# Nanobody substitutions against ribonuclease VapC

The target is ribonuclease VapC from the Terrabacteria group: MTYLFDTDRAADWLNGRADARQLVTRLLPTGIAISAVSYAEIVEGILGGRDPAREEEGFQTFLRAIPVLGIDAAIARRTGELRLDLRRRGLGVNHRALDLFVAATALEHGLTLVTRNTRHYRDVPGLTLYQDA

Starting nanobody (the binder), numbered sequentially: QVQLQESGGGLVQPGGSLRLSCAASGSDVIPAAMGWYRQAPGKQREQVATIFGERITDYADSVKGRFTISRDNAKNTVYLQMNSLKPEDTAVYYCNAVWMINPARTESSWGQGTQVTVSS

Predicted complex (target, then binder):
């Protein structure tokens, strides 16, 4: 496993955006996962969407090749450490509480985070963000 | 161990066609995704086409409208139909297949590659 897709990139794939479809094609052989946070956010979008049954089918197809990484005690502890470190540096944590679980998931598994919202993560120490060439 | 075997490469004139095949063996599990990638001399390997599940396909911009990916799950085989071939399509073409080996991990396998040469 090499990459962790944030909710936005996974949703872009599910919505059929060409850039996201090509990105998954490029990265999939090296291994892509999503976090449990992204799973929950995608399910919320599906259940609130226009055609939940069709969207769920697309999501189940995606999940056949994309593992969902749970939040265990190690990830939860890492999230707490990140929150304290950022607070001691005078940086906000409460507005991105779920994003910090995503970051901790990436850090604990040694994964590169793939997201459009790089501004939410660039102050997280040790986190590698995917950069399009 | 899963093994992938590509076939169907060769030398073809510009405007010609080839059909690549990639057969997967050594596993009872149908791959979740299969795809074609290519590498020209001195360049990085690039994606060409992927099929997710049975119907969700995606193509590199450079091959859209000319190449078609398909799969036959009964034979555990993926195909790439290449039409209107151009000299810039010259490369070694590699097959990849992706499996979920447990709920937290995937594994992929690469074929050995098949040469496609488009030349006058």
């Amino acid at each position: 496993m090499t990459y962790l897709f944030d909710t936005d990139r996974a949703a872009d794939w599910l919505n059929g955006r060409a850039d996201a479809r090509q990105l998954v094609t490029r990265l999939l052989p090296t291994g892509i996962a999503i976090s449990a946070v992204s799973y929950a956010e995608i399910v919320e979008g599906i259940l609130g969407g226009r055609d939940p049954a069709r969207e769920e089918e697309g999501f189940q197809t995606f999940l056949r090749a994309i593992p969902v990484l749970g939040i265990d005690a190690a990830i939860a502890r890492r999230t707490g450490e990140l929150r304290l470190d950022l607070r001691r540096r005078g940086l906000g944590v409460n507005h991105r509480a779920l994003d910090l679980f995503v970051a901790a998931t990436a850090l604990e598994h040694g994964l590169t985070l793939v997201t459009r919202n790089t501004r939410h993560y660039r102050d997280v120490p040790g986190l590698t963000l995917y950069q399009d060439a | 161990q899963v093994q992938l075997q590509e076939s169907g490469g060769g030398l073809v004139q510009p405007g010609g066609s080839l059909r690549l095949s990639c057969a997967a063996s050594g596993s009872d599990v149908i791959p979740a995704a299969m795809g074609w990638y290519r590498q020209a001399p001195g360049k990085q390997r690039e994606q060409v086409a992927t099929i997710f599940g049975e119907r969700i396909t995606d193509y590199a911009d450079s091959v859209k409208g000319r190449f078609t990916i398909s799969r036959d799950n009964a034979k555990n085989t993926v195909y790439l139909q290449m039409n209107s071939l151009k000299p810039e399509d010259t490369a070694v073409y590699y097959c990849n297949a992706v499996w979920m080996i447990n709920p937290a991990r995937t594994e992929s396998s690469w074929g050995q590659g098949t040469q496609v040469t488009v030349s006058s």

Every structure and binding outcome here is a computational prediction, not a measurement.

## Trial 1: M to I at position 100

Would ordering M to I at 100 give a better binder?

Prediction: No, a much worse one. In CDR3, M100 lies against target A65, I66 and P67. Isoleucine keeps these and adds target R64, but binder Y37 loses its packing on target T25. A branched side chain may fit less well than flexible methionine.

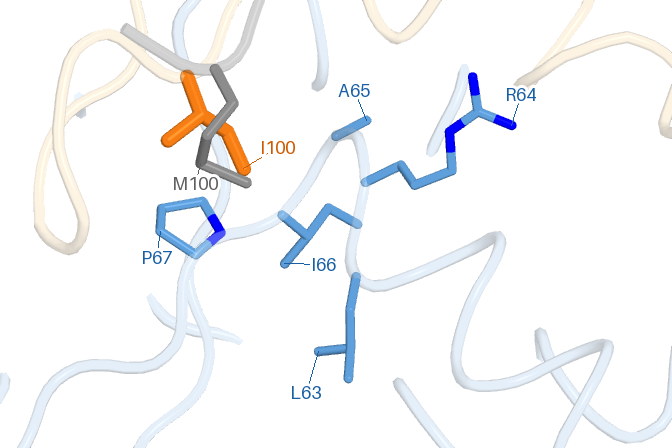
M to I at 100 beside target R64, A65, I66 and P67, with the old side chain gray, the new orange and the target blue. In every panel, a dashed line is a polar contact in that particular model; only those that persist from model to model count as bonds in the text.

## Trial 2: I to Y at position 56

Keep, cut or indifferent on I to Y at 56?

Prediction: Indifferent; binding is about flat. Both side chains rest on target W13 and T61, suggesting that this CDR2 site accepts either bulky group. Binder R55 gains a salt bridge to target E57 without evident benefit. I56 stays.

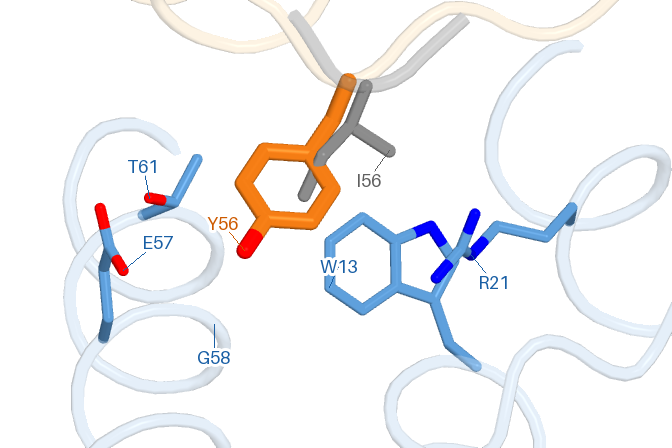
I to Y at 56 beside target W13 and T61.

## Trial 3: G to E at position 53, T to E at position 106

Do these two glutamates strengthen the binder's hold?

Prediction: No, binding gets much weaker. Originally, G53 in CDR2 grazes target T61 and R64, while T106 in CDR3 rests on target P67. The variant has no reliable placement, so contacts cannot explain the loss, and neither substitution can be singled out.

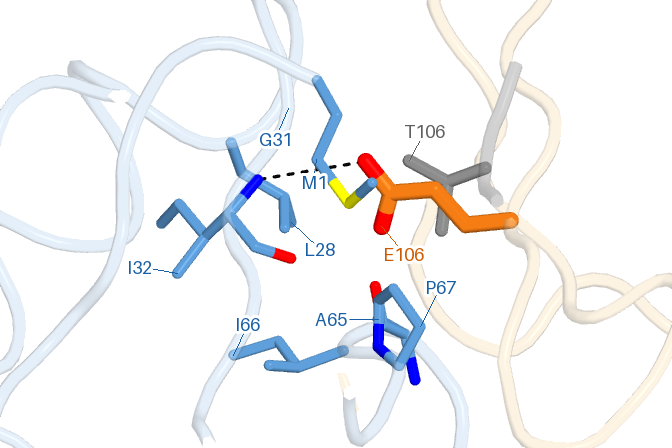
T to E at 106 with target M1, G31 and P67.

## Trial 4: A to M at position 33

Does A to M at 33 bind more tightly than the best design so far?

Prediction: No, far less tightly. In CDR1, A33 only brushes target L28. Methionine presses against target L28 and P29, but binder Y37 loses its packing on target T25 and P29. The added bulk probably disrupts an existing fit.

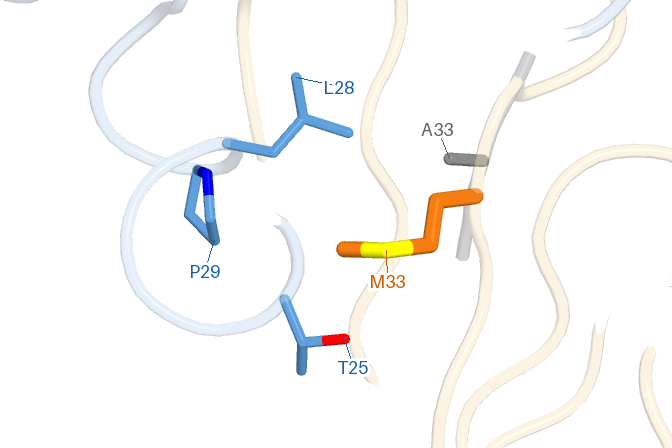
A to M at 33 beside target T25, L28 and P29.

## Trial 5: T to Y at position 106

Would ordering T to Y at 106 give a better binder?

Prediction: No, a much worse one. Tyrosine keeps threonine's contact with target P67, reaches M1 and G31, and hydrogen-bonds to the target's L28 backbone. Binder S108, however, stops packing on target P29. Despite its extra contacts, the ring may crowd this site.

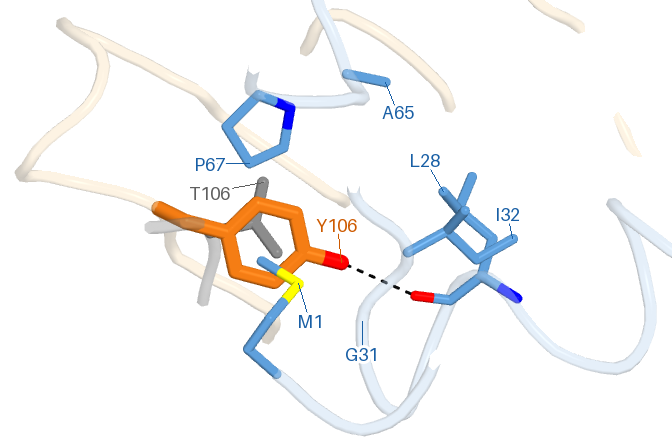
T to Y at 106 among target M1, L28, G31 and P67.

## Trial 6: G to F at position 53

What is the call on G to F at 53?

Prediction: Cut; binding worsens. Phenylalanine lies against target R64, which glycine only skims. Target T25 trades its hydrogen bond with binder T50 for one with binder D58, and loses packing from binder Y37. Making room for the ring seems to shift the interface.

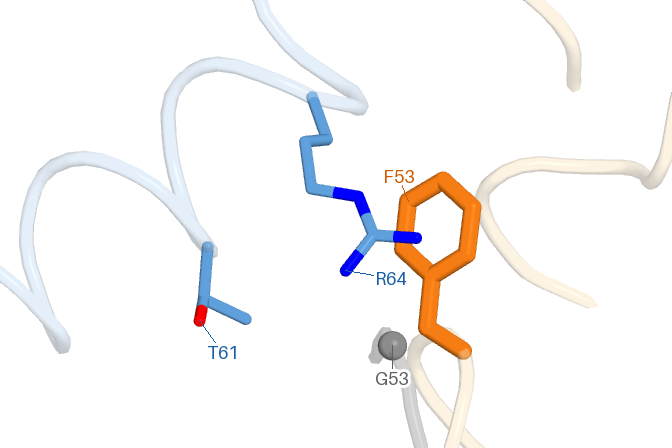
G to F at 53 beside target T61 and R64.

## Trial 7: I to D at position 30, A to E at position 104

Do D30 and E104 strengthen the binder's hold?

Prediction: Yes, they strengthen binding. In CDR1, I30 has no stable target contact, whereas negatively charged D30 forms a salt bridge with target R64. In CDR3, longer E104 settles against target L69, which alanine only grazes. Either or both could be responsible. Both carry forward into the best design so far.

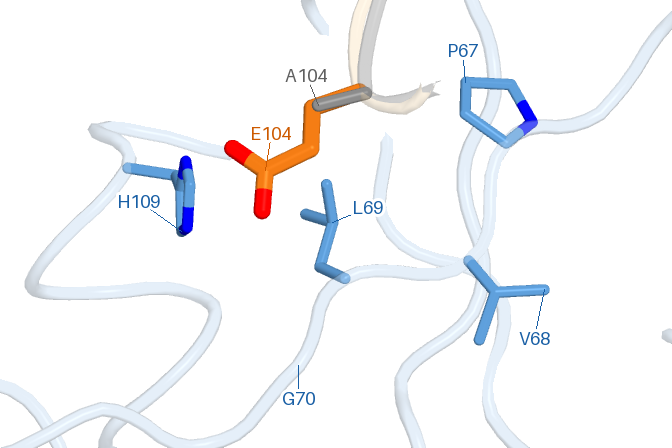
A to E at 104 beside target P67, L69 and G70.

## Trial 8: P to N at position 103, T to S at position 106

Does this pair bind more tightly than the best design so far?

Prediction: No, less tightly. CDR3 position 103 hardly meets the target either way. Serine lacks threonine's methyl group and only brushes target P67, while binder E104 loses its packing on target L69. Thinner packing or a looser loop without proline could explain the decline.

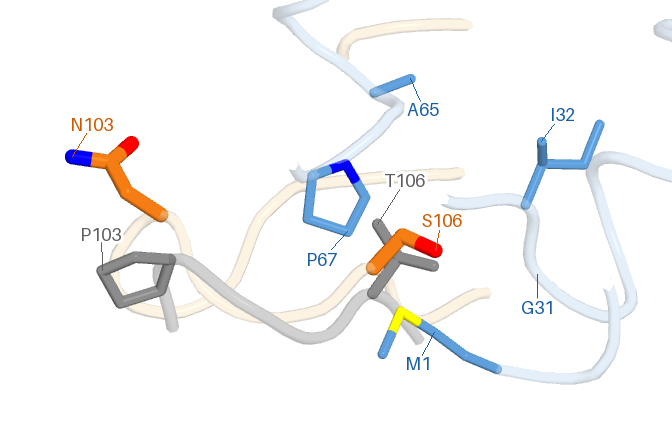
T to S at 106 and P to N at 103, with target M1, G31 and P67.

## Trial 9: I to S at position 56, S to H at position 108

Would ordering S56 with H108 give a better binder?

Prediction: No, a worse one. S56 exchanges isoleucine's packing on target W13 and T61 for a hydrogen bond to target R21. In CDR3, H108 moves serine's hydrogen bond from the target's P29 backbone to that of L28. Binder D30 also loses its salt bridge. The substitutions' separate effects are unknown.

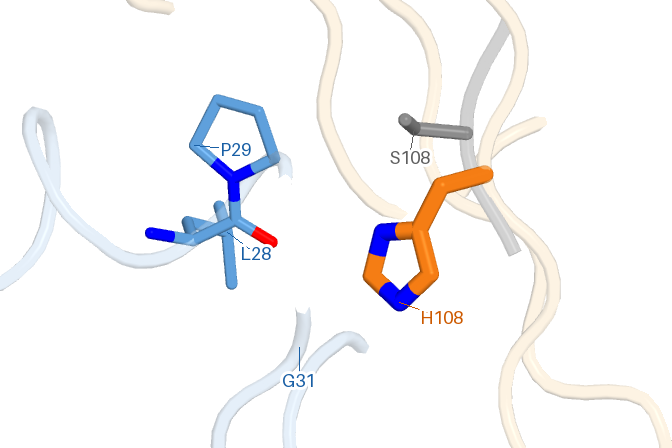
S to H at 108 beside target L28, P29 and G31.

## Trial 10: E to V at position 104, T to M at position 106

Keep, cut or indifferent on V104 with M106?

Prediction: Cut; binding worsens. Shorter V104 gives up glutamate's packing on target L69. M106 extends beyond target P67 to M1 and G31, as tyrosine does, and binder R105 loses contact with target M1. Lost reach at 104 or excess bulk at 106 may be responsible.

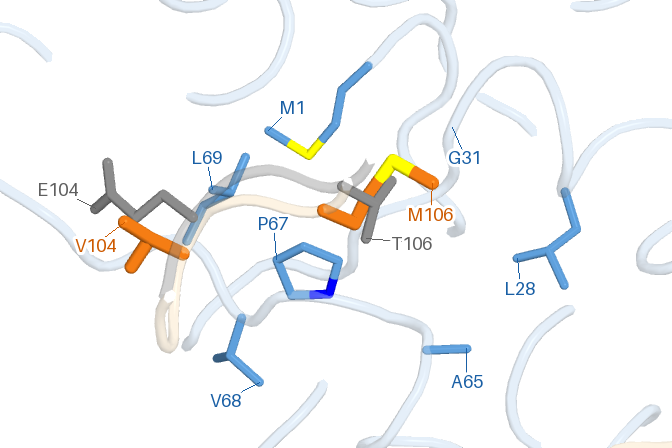
T to M at 106 and E to V at 104, with target M1, G31, P67 and L69.

## Trial 11: F to H at position 52

Does F to H at 52 strengthen the binder's hold?

Prediction: No, binding gets much weaker. F52 in CDR2 sits against a hydrophobic patch on the target's helices: W13, V24, L28 and A65. With histidine, no dependable arrangement emerges. Its smaller, polar ring probably suits this patch poorly.

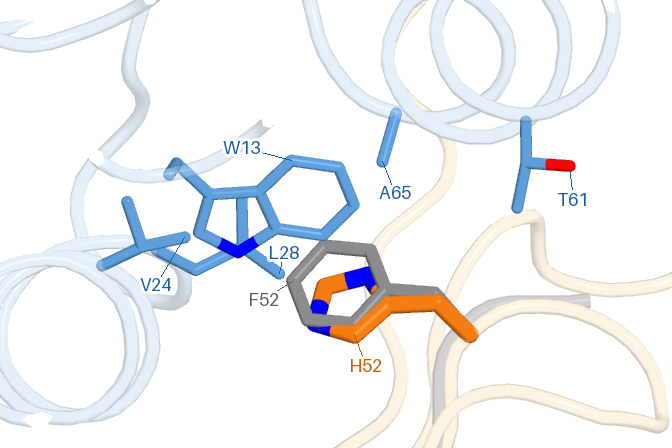
F to H at 52, overlaid on the earlier pose, with target W13, V24, L28 and A65.

## Trial 12: D to V at position 58

Does D to V at 58 bind more tightly than the best design so far?

Prediction: No, less tightly. D58 in CDR2 contacts target R21 and Q22 and hydrogen-bonds to target T25. Valine's side chain cannot hydrogen-bond, and the binder docks differently, leaving V58 grazing target P67. Aspartate may help orient the binder on this polar stretch.

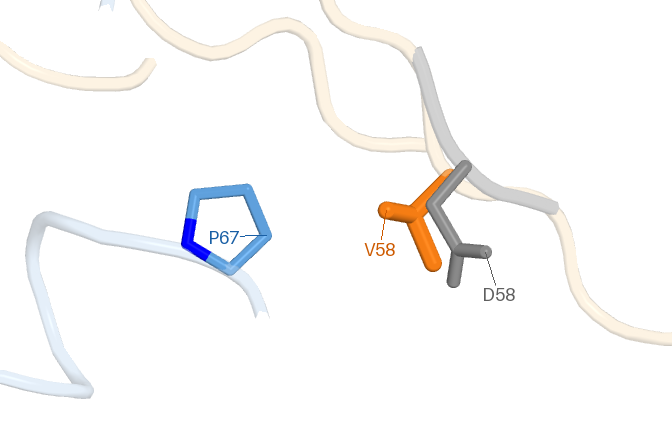
D to V at 58 near target P67, with the old binder overlaid on the new pose.

## Trial 13: S to D at position 108

Would ordering S to D at 108 give a better binder?

Prediction: No, a worse one. Aspartate still touches target P29 but loses serine's hydrogen bond to its backbone, plausibly because a carboxylate cannot donate to a carbonyl. Binder Y37 also loses its hold on target T25 and P29.

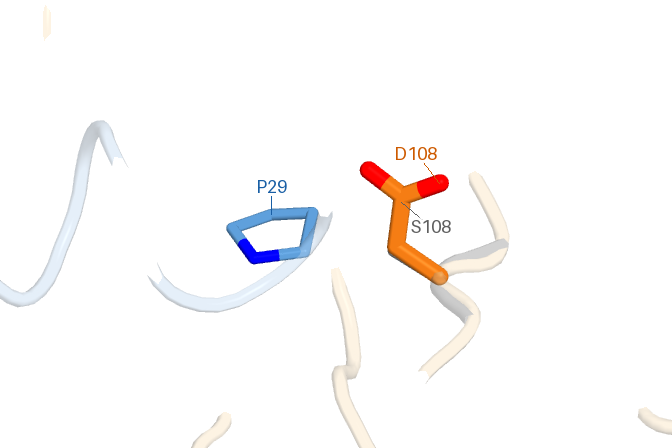
S to D at 108 beside target P29, with the old binder overlaid on the new pose.

## Trial 14: R to Y at position 105

What is the call on R to Y at 105?

Prediction: Cut; binding worsens. Both CDR3 side chains lie against target M1, and binder F52 and M100 gain packing. The contacts do not explain the decline.

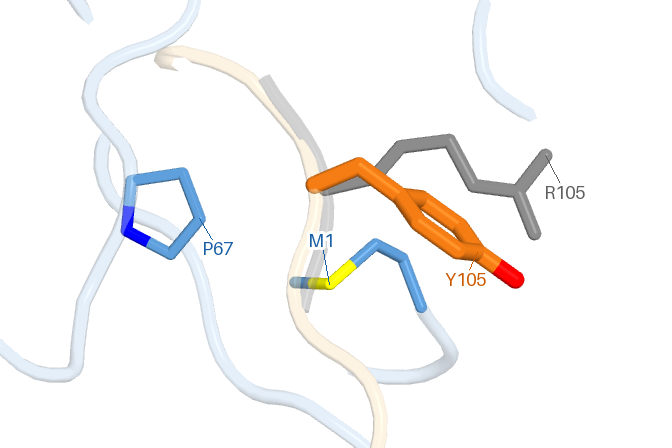
R to Y at 105 beside target M1 and P67.

## Trial 15: A to G at position 32

Does A to G at 32 strengthen the binder's hold?

Prediction: Yes, it strengthens binding. In CDR1, A32 presses on target R64 and A65, which glycine only brushes. Binder F52 loses target A65, while binder E104 gains a hydrogen bond to the target's G70 backbone. Removing the methyl group may let the loops settle more favorably. G32 carries forward.

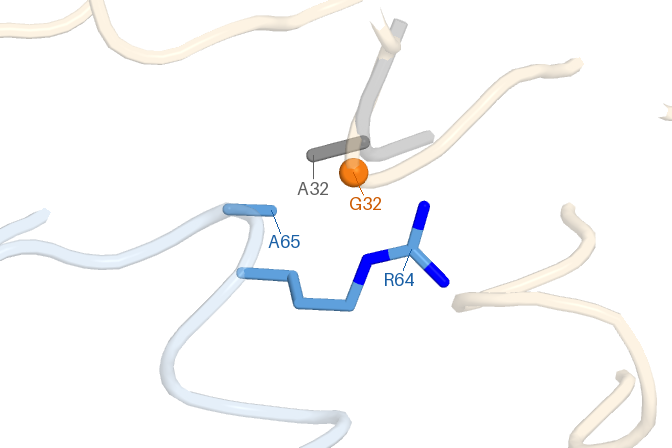
A to G at 32 beside target R64 and A65.

## What this target wants from a binder

The best design overall carries D30, G32 and E104, and is predicted to bind better than the start, with a confidently modelled interface.

Final sequence: QVQLQESGGGLVQPGGSLRLSCAASGSDVDPGAMGWYRQAPGKQREQVATIFGERITDYADSVKGRFTISRDNAKNTVYLQMNSLKPEDTAVYYCNAVWMINPERTESSWGQGTQVTVSS

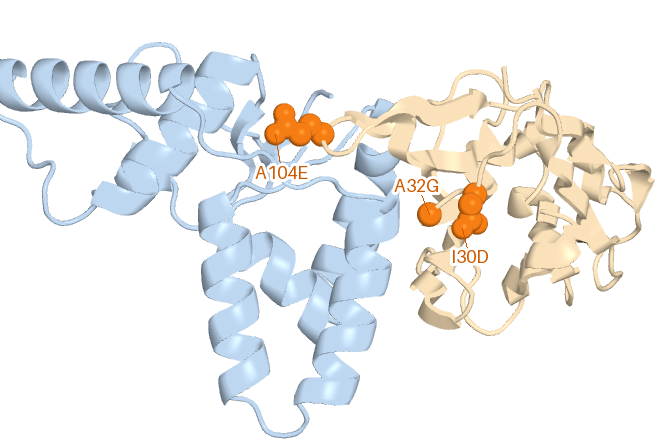
The final complex, target pale blue and binder pale orange, with changed side chains as orange spheres.

The predictions favor hydrophobic bulk facing target W13: phenylalanine at binder position 52 and isoleucine or tyrosine at 56. Along the target's R21 to P29 stretch, they favor keeping binder D58, Y37 and T50, with a small hydrogen-bond donor at 108. Against the target's I66 to G70 loop, they favor flexible M100 and compact T106.

Acidic D30 near target R64 and E104 near target L69 are favored as a pair, as is glycine at binder position 32. The predictions argue against added bulk at binder positions 33, 53 and 106, histidine at 52 and tyrosine at 105. Extra contacts alone are a poor guide: every variant that loses binder Y37's packing on target T25 is predicted to bind worse.